Minibinder variants against a PemK-like, MazF-like toxin

The binder covered a largely hydrophobic surface formed by strands and the C-terminal helix of the target, along with neighboring loops and charged side chains. The target was a PemK-like, MazF-like toxin of a type II toxin-antitoxin system from Halobacteria, and the binder was a helical protein of 87 residues that made most of its contacts through helix 1.

Target sequence: MKYERGDVVEAGDPFDESKPSRPFAIVNTAAHPFDGEQYVAVTLTTRTWYDETIPITDDDFLDGGLPKESYLVPWGVVSLSHDDILDWFGRVESEPLNDAVDRLVGYLRD

Starting binder sequence: HRPLTRAEQDELLVDSFAMIQKPLKKGALKDPEAFEEAIRESERLVDELAKTAGDAADILRGIVARVRAGGEPARRELKALGEEFSQ

Predicted starting complex, target first:
């Protein structure tokens, strides 16, 4: 099975296998050179005090959801292998993902 | 292929940055030799990107060059960022 942009998944910590799995929102499209084998994702946090995060509400979910209010972290971009993905939580609409990617692009092009 | 649009280049920039960032942070957390190897791999990936998305490759090349020039301070900064994101 292939995950797509908008899928919110549970995956292991990409930097430290001893830490708990956490949610990620997939942001790559089929244009990714390794689409279906690797994915680009933005991490989610429940922390509310960051200025640059983008909230994901129940209204943003097309299917499924998360148990707590969560925020996309645009600077928290990671590459996930398909095997890192443990579970699926739902699918979000494109708008908050576009906002997060736009902020990341702004950081990189600055 | 035809020239990519700005939006297509932005997409490849994000994808390529994520592909480069992961080994850089992992190498920085491991040891200086692993970090140097991660930098070399990143430079190779940037060269491949340049074949299709020169604008994005120029941006990433600048980032990787800054990491290389930063030496041990850059490794420590990446290590701290990796730990912060993992929390």
């Amino acid at each position: 099975m292939k995950y797509e942009r908008g899928d919110v998944v549970e995956a292991g910590d990409p930097f430290d296998e001893s830490k708990p799995s956490r949610p990620f929102a997939i942001v790559n499209t089929a244009a990714h050179p390794f689409d279906g084998e690797q994915y680009v994702a933005v991490t989610l946090t429940t922390r509310t005090w960051y200025d640059e995060t983008i909230p994901i509400t129940d209204d943003d979910f097309l299917d499924g959801g998360l148990p707590k209010e969560s925020y996309l972290v645009p600077w928290g971009v990671v590459s996930l292998s398909h095997d890192d993905i443990l579970d699926w939580f739902g699918r979000v609409e494109s708008e908050p993902l576009n906002d997060a990617v736009d902020r990341l692009v702004g950081y990189l092009r600055d | 292929h035809r020239p990519l649009t700005r939006a297509e280049q932005d997409e490849l920039l994000v994808d390529s940055f994520a592909m480069i960032q992961k080994p850089l942070k992992k190498g920085a957390l491991k040891d200086p030799e692993a970090f140097e190897e991660a930098i070399r791999e990143s430079e190779r990936l940037v060269d491949e990107l340049a074949k299709t998305a020169g604008d994005a490759a120029d941006i990433l090349r600048g980032i990787v060059a800054r990491v290389r020039a930063g030496g041990e301070p850059a490794r420590r900064e990446l290590k701290a960022l990796g730990e912060e994101f993992s929390q």

All structures and binding outcomes described here were predicted by computation, and none was measured. Each mutant was made from, and compared with, the working design, meaning the best design up to that point.

1. D10L replaced a helix 1 aspartate that lay against the target's Val105 and formed a salt bridge with its Arg109. The replacement was predicted to diminish binding severely. The mutant could not be placed reliably on the target, probably because leucine cannot pair with the arginine's charge.

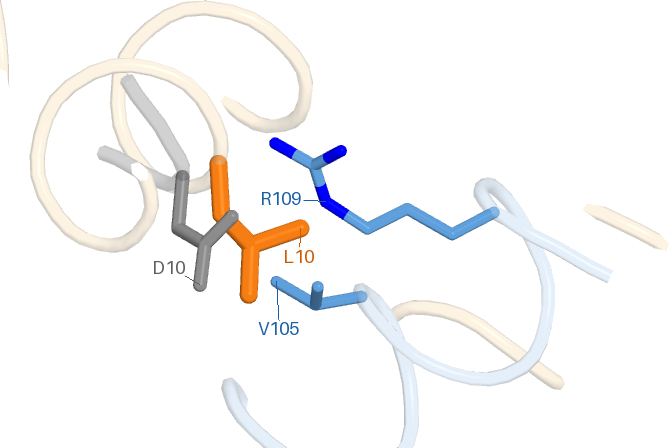
D10L overlaid on the working design's pose, with the old side chain in gray, the new one in orange, and target Val105 and Arg109 in blue. Each close-up shows one of several predicted models, with close polar atoms joined by dashes; the text counts only contacts that most of the models share.

2. Q9I changed a helix 1 glutamine that only grazed target Arg109. It was predicted to impair binding greatly, and no dependable bound arrangement emerged. So slight a contact did not explain the loss, though the position may prefer a polar side chain.

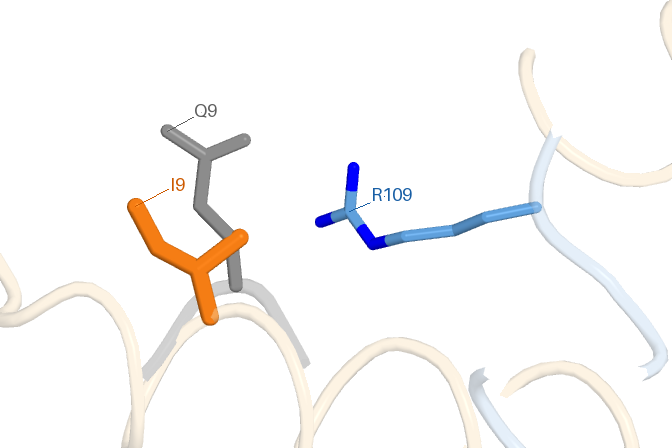
Q9I beside target Arg109.

3. In helix 4, S86E replaced a serine that hydrogen-bonded to target Asp13 and rested on target Lys19. Predicted binding was essentially unchanged, and serine was retained. The glutamate merely brushed the target's Lys19 and Arg47, suggesting that the hydrogen bond was dispensable.

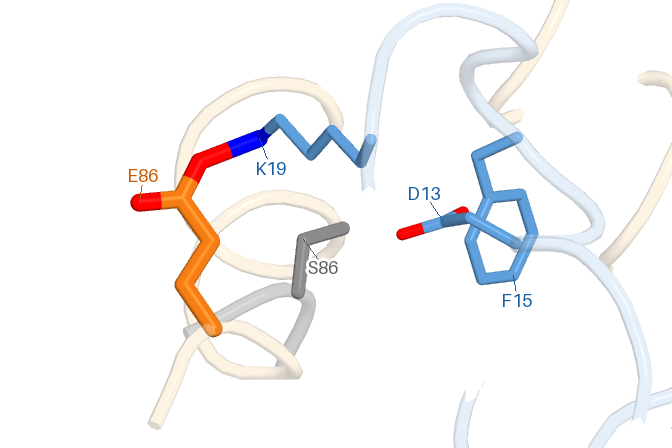
S86E with target Asp13, Phe15 and Lys19.

4. D15T altered a helix 1 aspartate that sat against target His32 and Val40. This mutant was predicted to boost binding strongly and became the working design. Threonine touched the same residues, so the gain probably came from removing a charge beside the nonpolar valine and offering it a methyl group.

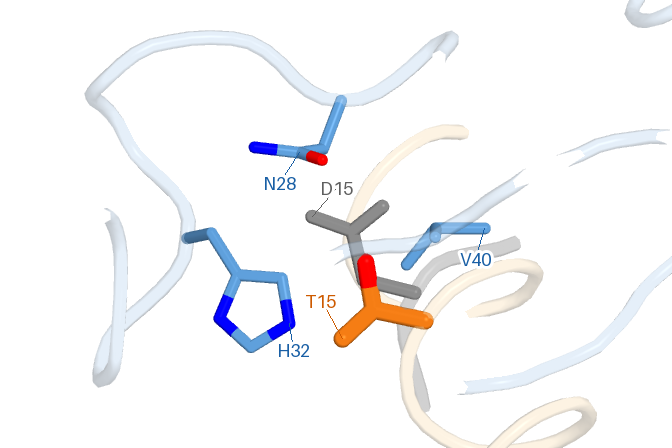
D15T among target Asn28, His32 and Val40.

5. F17Q exchanged the helix 1 phenylalanine that contacted target Val77 and Leu108. The change was predicted to destabilize the complex severely, leaving no trustworthy placement of the binder. A polar amide was presumably a poor substitute for a ring on this hydrophobic patch.

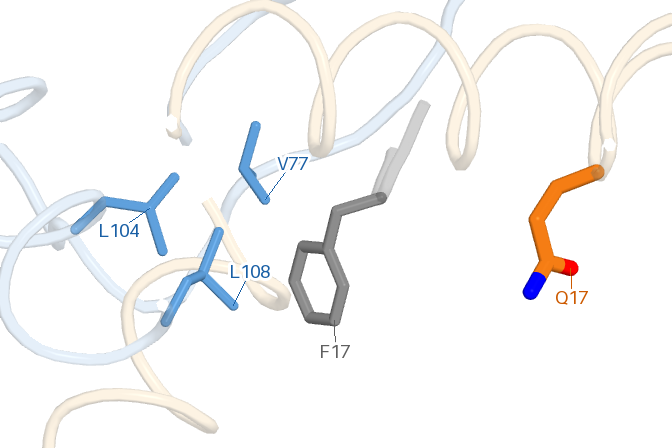
F17Q overlaid on the working design's pose, with target Val77, Leu104 and Leu108.

6. F17W put tryptophan in place of the same phenylalanine, against target Val77 and Leu108. Binding was predicted to stay about level, and Phe17 was kept. Tryptophan held the Leu108 contact but not the one with Val77, whose backbone gained a hydrogen bond from binder Gln21. Another aromatic ring appeared to be an adequate substitute.

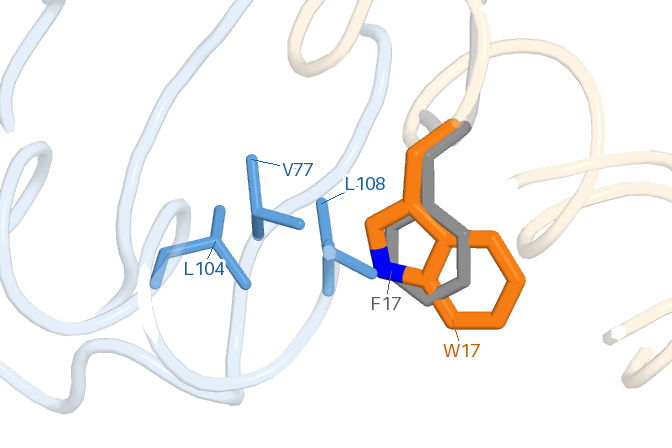
F17W with target Val77, Leu104 and Leu108.

7. Q9E returned to the glutamine at the fringe of target Arg109. It had no appreciable predicted effect and was not carried forward. Glutamate likewise only skimmed the arginine and formed no salt bridge. Beside Q9I, this suggested a need for a polar or helix-friendly residue more than for any particular contact.

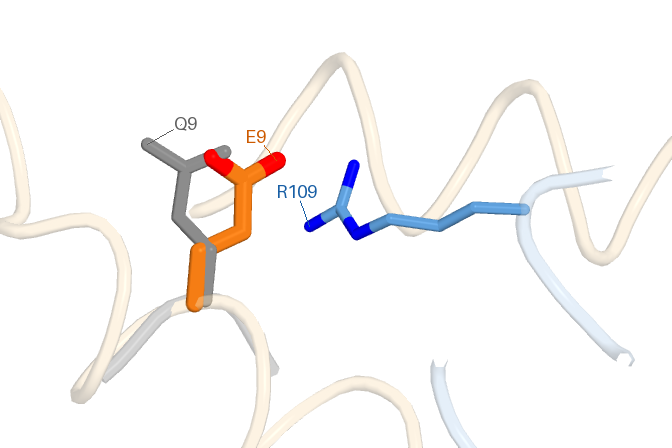
Q9E beside target Arg109.

8. K25I replaced a helix 1 lysine that leaned on Phe15 in a target loop. The replacement was predicted to stabilize the complex greatly and joined D15T in the working design. Isoleucine also lay on Phe15, probably giving the ring a firmer, uncharged partner. Elsewhere, binder Gln21 gained a hydrogen bond to the backbone of target Val77, and binder Leu13 lost contact with target Arg109.

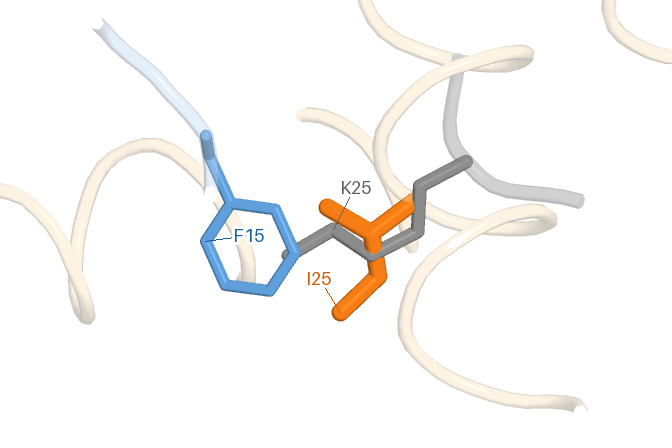
K25I against target Phe15.

9. A18W changed a helix 1 alanine that faced the target's strand residues Val40, Val78 and Ser79. Tryptophan was predicted to impair binding drastically. No credible bound structure resulted, most likely because the large ring had no room where the helix approached the strands.

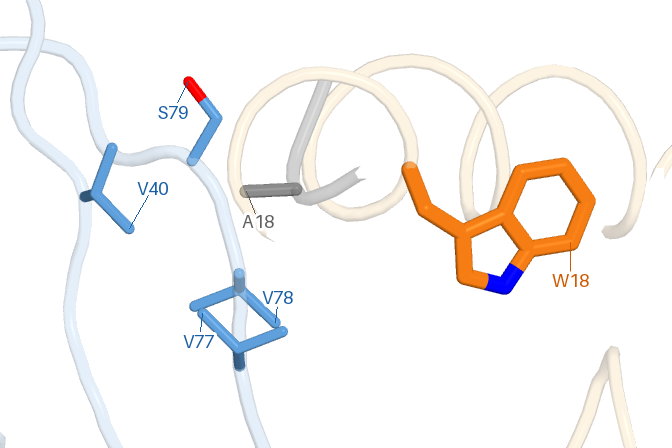
A18W overlaid on the working design's pose, with target Val40, Val77, Val78 and Ser79.

10. F17W was tried again, now on D15T+K25I, where binder Phe17 touched target Val77, Leu104 and Leu108. Predicted binding hardly moved, so phenylalanine stayed. Of those partners tryptophan kept only Leu108, while binder Phe85 picked up target Val78. The larger ring again seemed tolerated without offering an advantage.

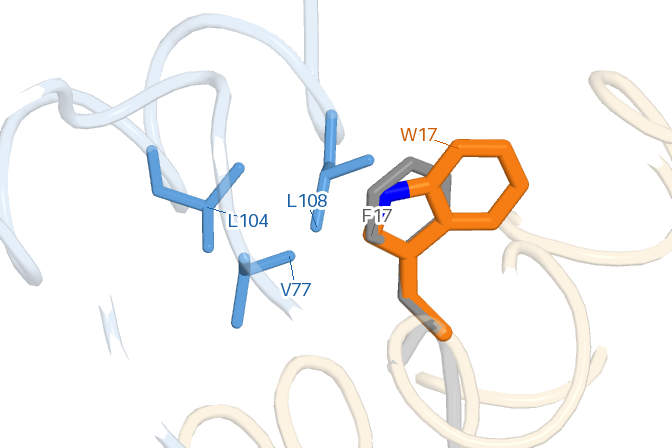
F17W near target Val77, Leu104 and Leu108.

11. F17L substituted leucine for that same ring on target Val77, Leu104 and Leu108. This was predicted to diminish binding sharply. Leucine reached the same residues, but binder Lys22 lost its hydrogen bond to the backbone of target Ser79, and binder Leu29 came off target Phe15. Hydrophobicity alone seemed insufficient, and aromatic bulk may have been needed to seat the rest of the helix.

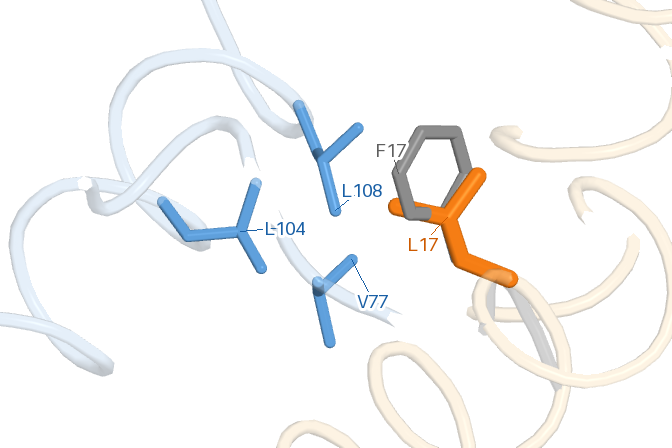
F17L with target Val77, Leu104 and Leu108.

12. F85L replaced a helix 4 phenylalanine that touched target Phe15 and Gly76 and hydrogen-bonded through its backbone to target Arg22. The mutant was predicted to improve binding and became the working design. Leucine preserved these interactions, and binder Lys22 gained contact with target Val78. The smaller side chain may have let the binder settle more closely.

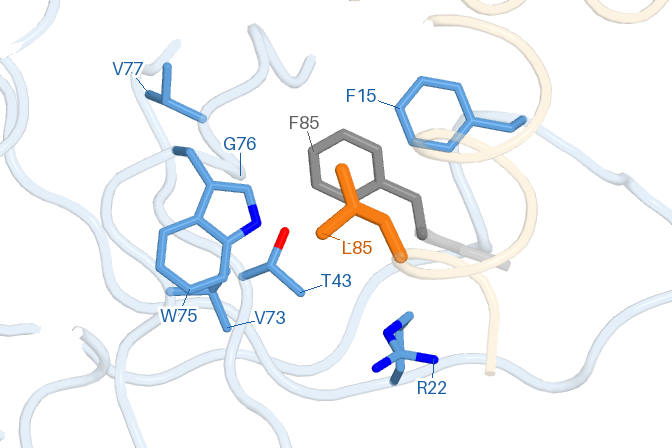
F85L amid target Phe15, Arg22, Thr43, Val73, Trp75, Gly76 and Val77.

13. I25M exchanged the isoleucine resting on target Phe15. Methionine was predicted to destabilize the complex, so Ile25 remained. The Phe15 contact persisted, but binder Lys22 left target Val78 while binder Leu13 regained target Arg109. Methionine, long and flexible like the original lysine, perhaps supported the ring less firmly than isoleucine.

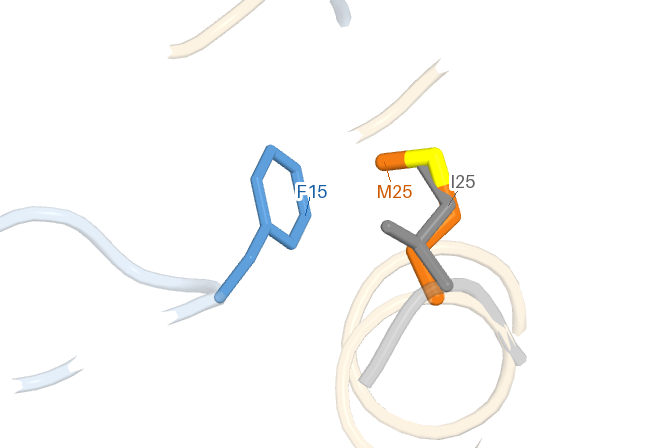
I25M against target Phe15.

14. A18F revisited the alanine, which now touched target Val40, Val77, Val78 and Ser79 and shared a backbone-to-backbone hydrogen bond with that serine. The replacement was predicted to impair binding heavily. Phenylalanine kept the valines and reached target Leu104 but lost Ser79. Binder Val14 and Phe17 both lost Leu104, and Phe17 also lost Val77, suggesting that the new ring crowded its neighbors off the target.

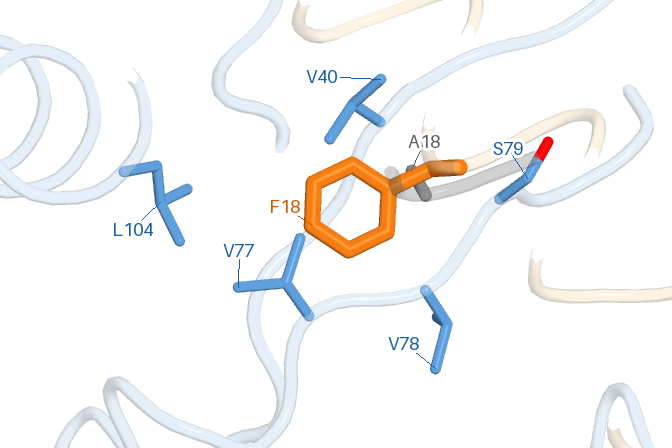
A18F among target Val40, Val77, Val78, Ser79 and Leu104.

15. In helix 3, D55E lengthened an aspartate that formed a salt bridge with target Arg109. The complex was predicted to be about as stable as before, and aspartate was kept. Glutamate made the same bridge, so either length apparently served.

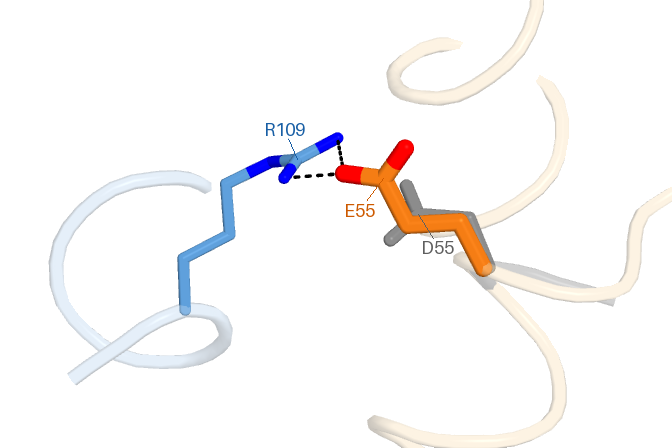
D55E beside target Arg109.

16. Q87D changed the binder's C-terminal glutamine, which lay against and hydrogen-bonded to target Arg47 and bonded through its backbone to target Arg22. It was predicted to leave binding much the same and was not adopted. Aspartate formed a salt bridge with Arg47 in place of those interactions, seemingly an even trade.

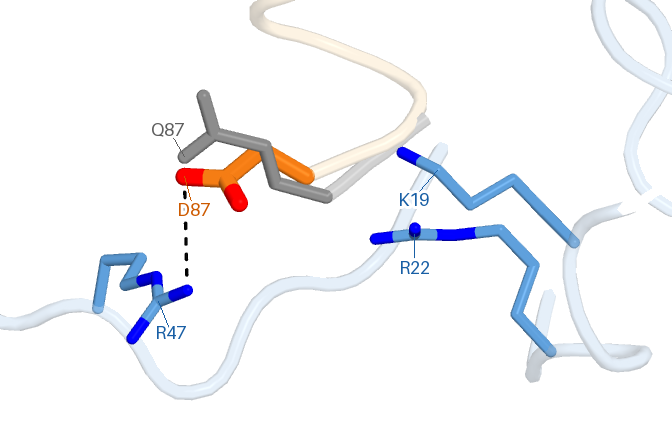
Q87D with target Lys19, Arg22 and Arg47.

The best design overall was D15T+K25I+F85L. Together, these replacements were predicted to improve binding greatly over the start, and the interface was modelled with confidence.

Final binder sequence: HRPLTRAEQDELLVTSFAMIQKPLIKGALKDPEAFEEAIRESERLVDELAKTAGDAADILRGIVARVRAGGEPARRELKALGEELSQ

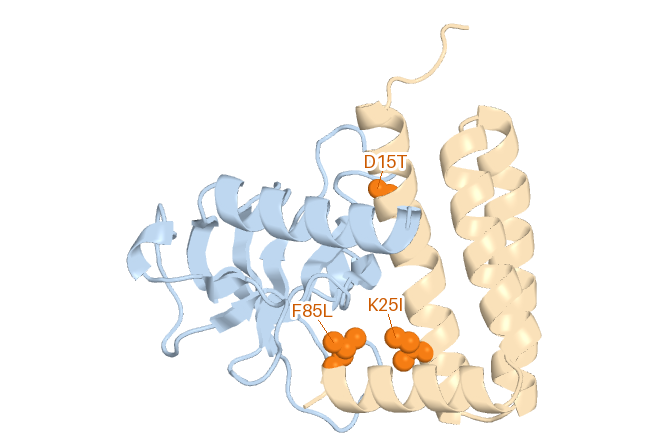
The whole final complex, with the target in pale blue, the binder in pale orange, and the side chains that differ from the start as orange spheres.

The predictions favored a binder whose helix 1 carried the interface with closely fitted side chains. That meant threonine over aspartate at position 15 against target Val40, an aromatic ring at 17 against target Leu108, a small alanine at 18 against the strands, and isoleucine at 25 on target Phe15. Asp10 paired with target Arg109 was also favored, as was leucine over phenylalanine at 85 in helix 4. Binder position 55 accepted either acid, and acids at 9, 86 and 87 made little difference. The choices predicted to be worth avoiding in the binder were isoleucine at 9, leucine at 10, glutamine or leucine at 17, bulky rings at 18, and long, flexible side chains at 25.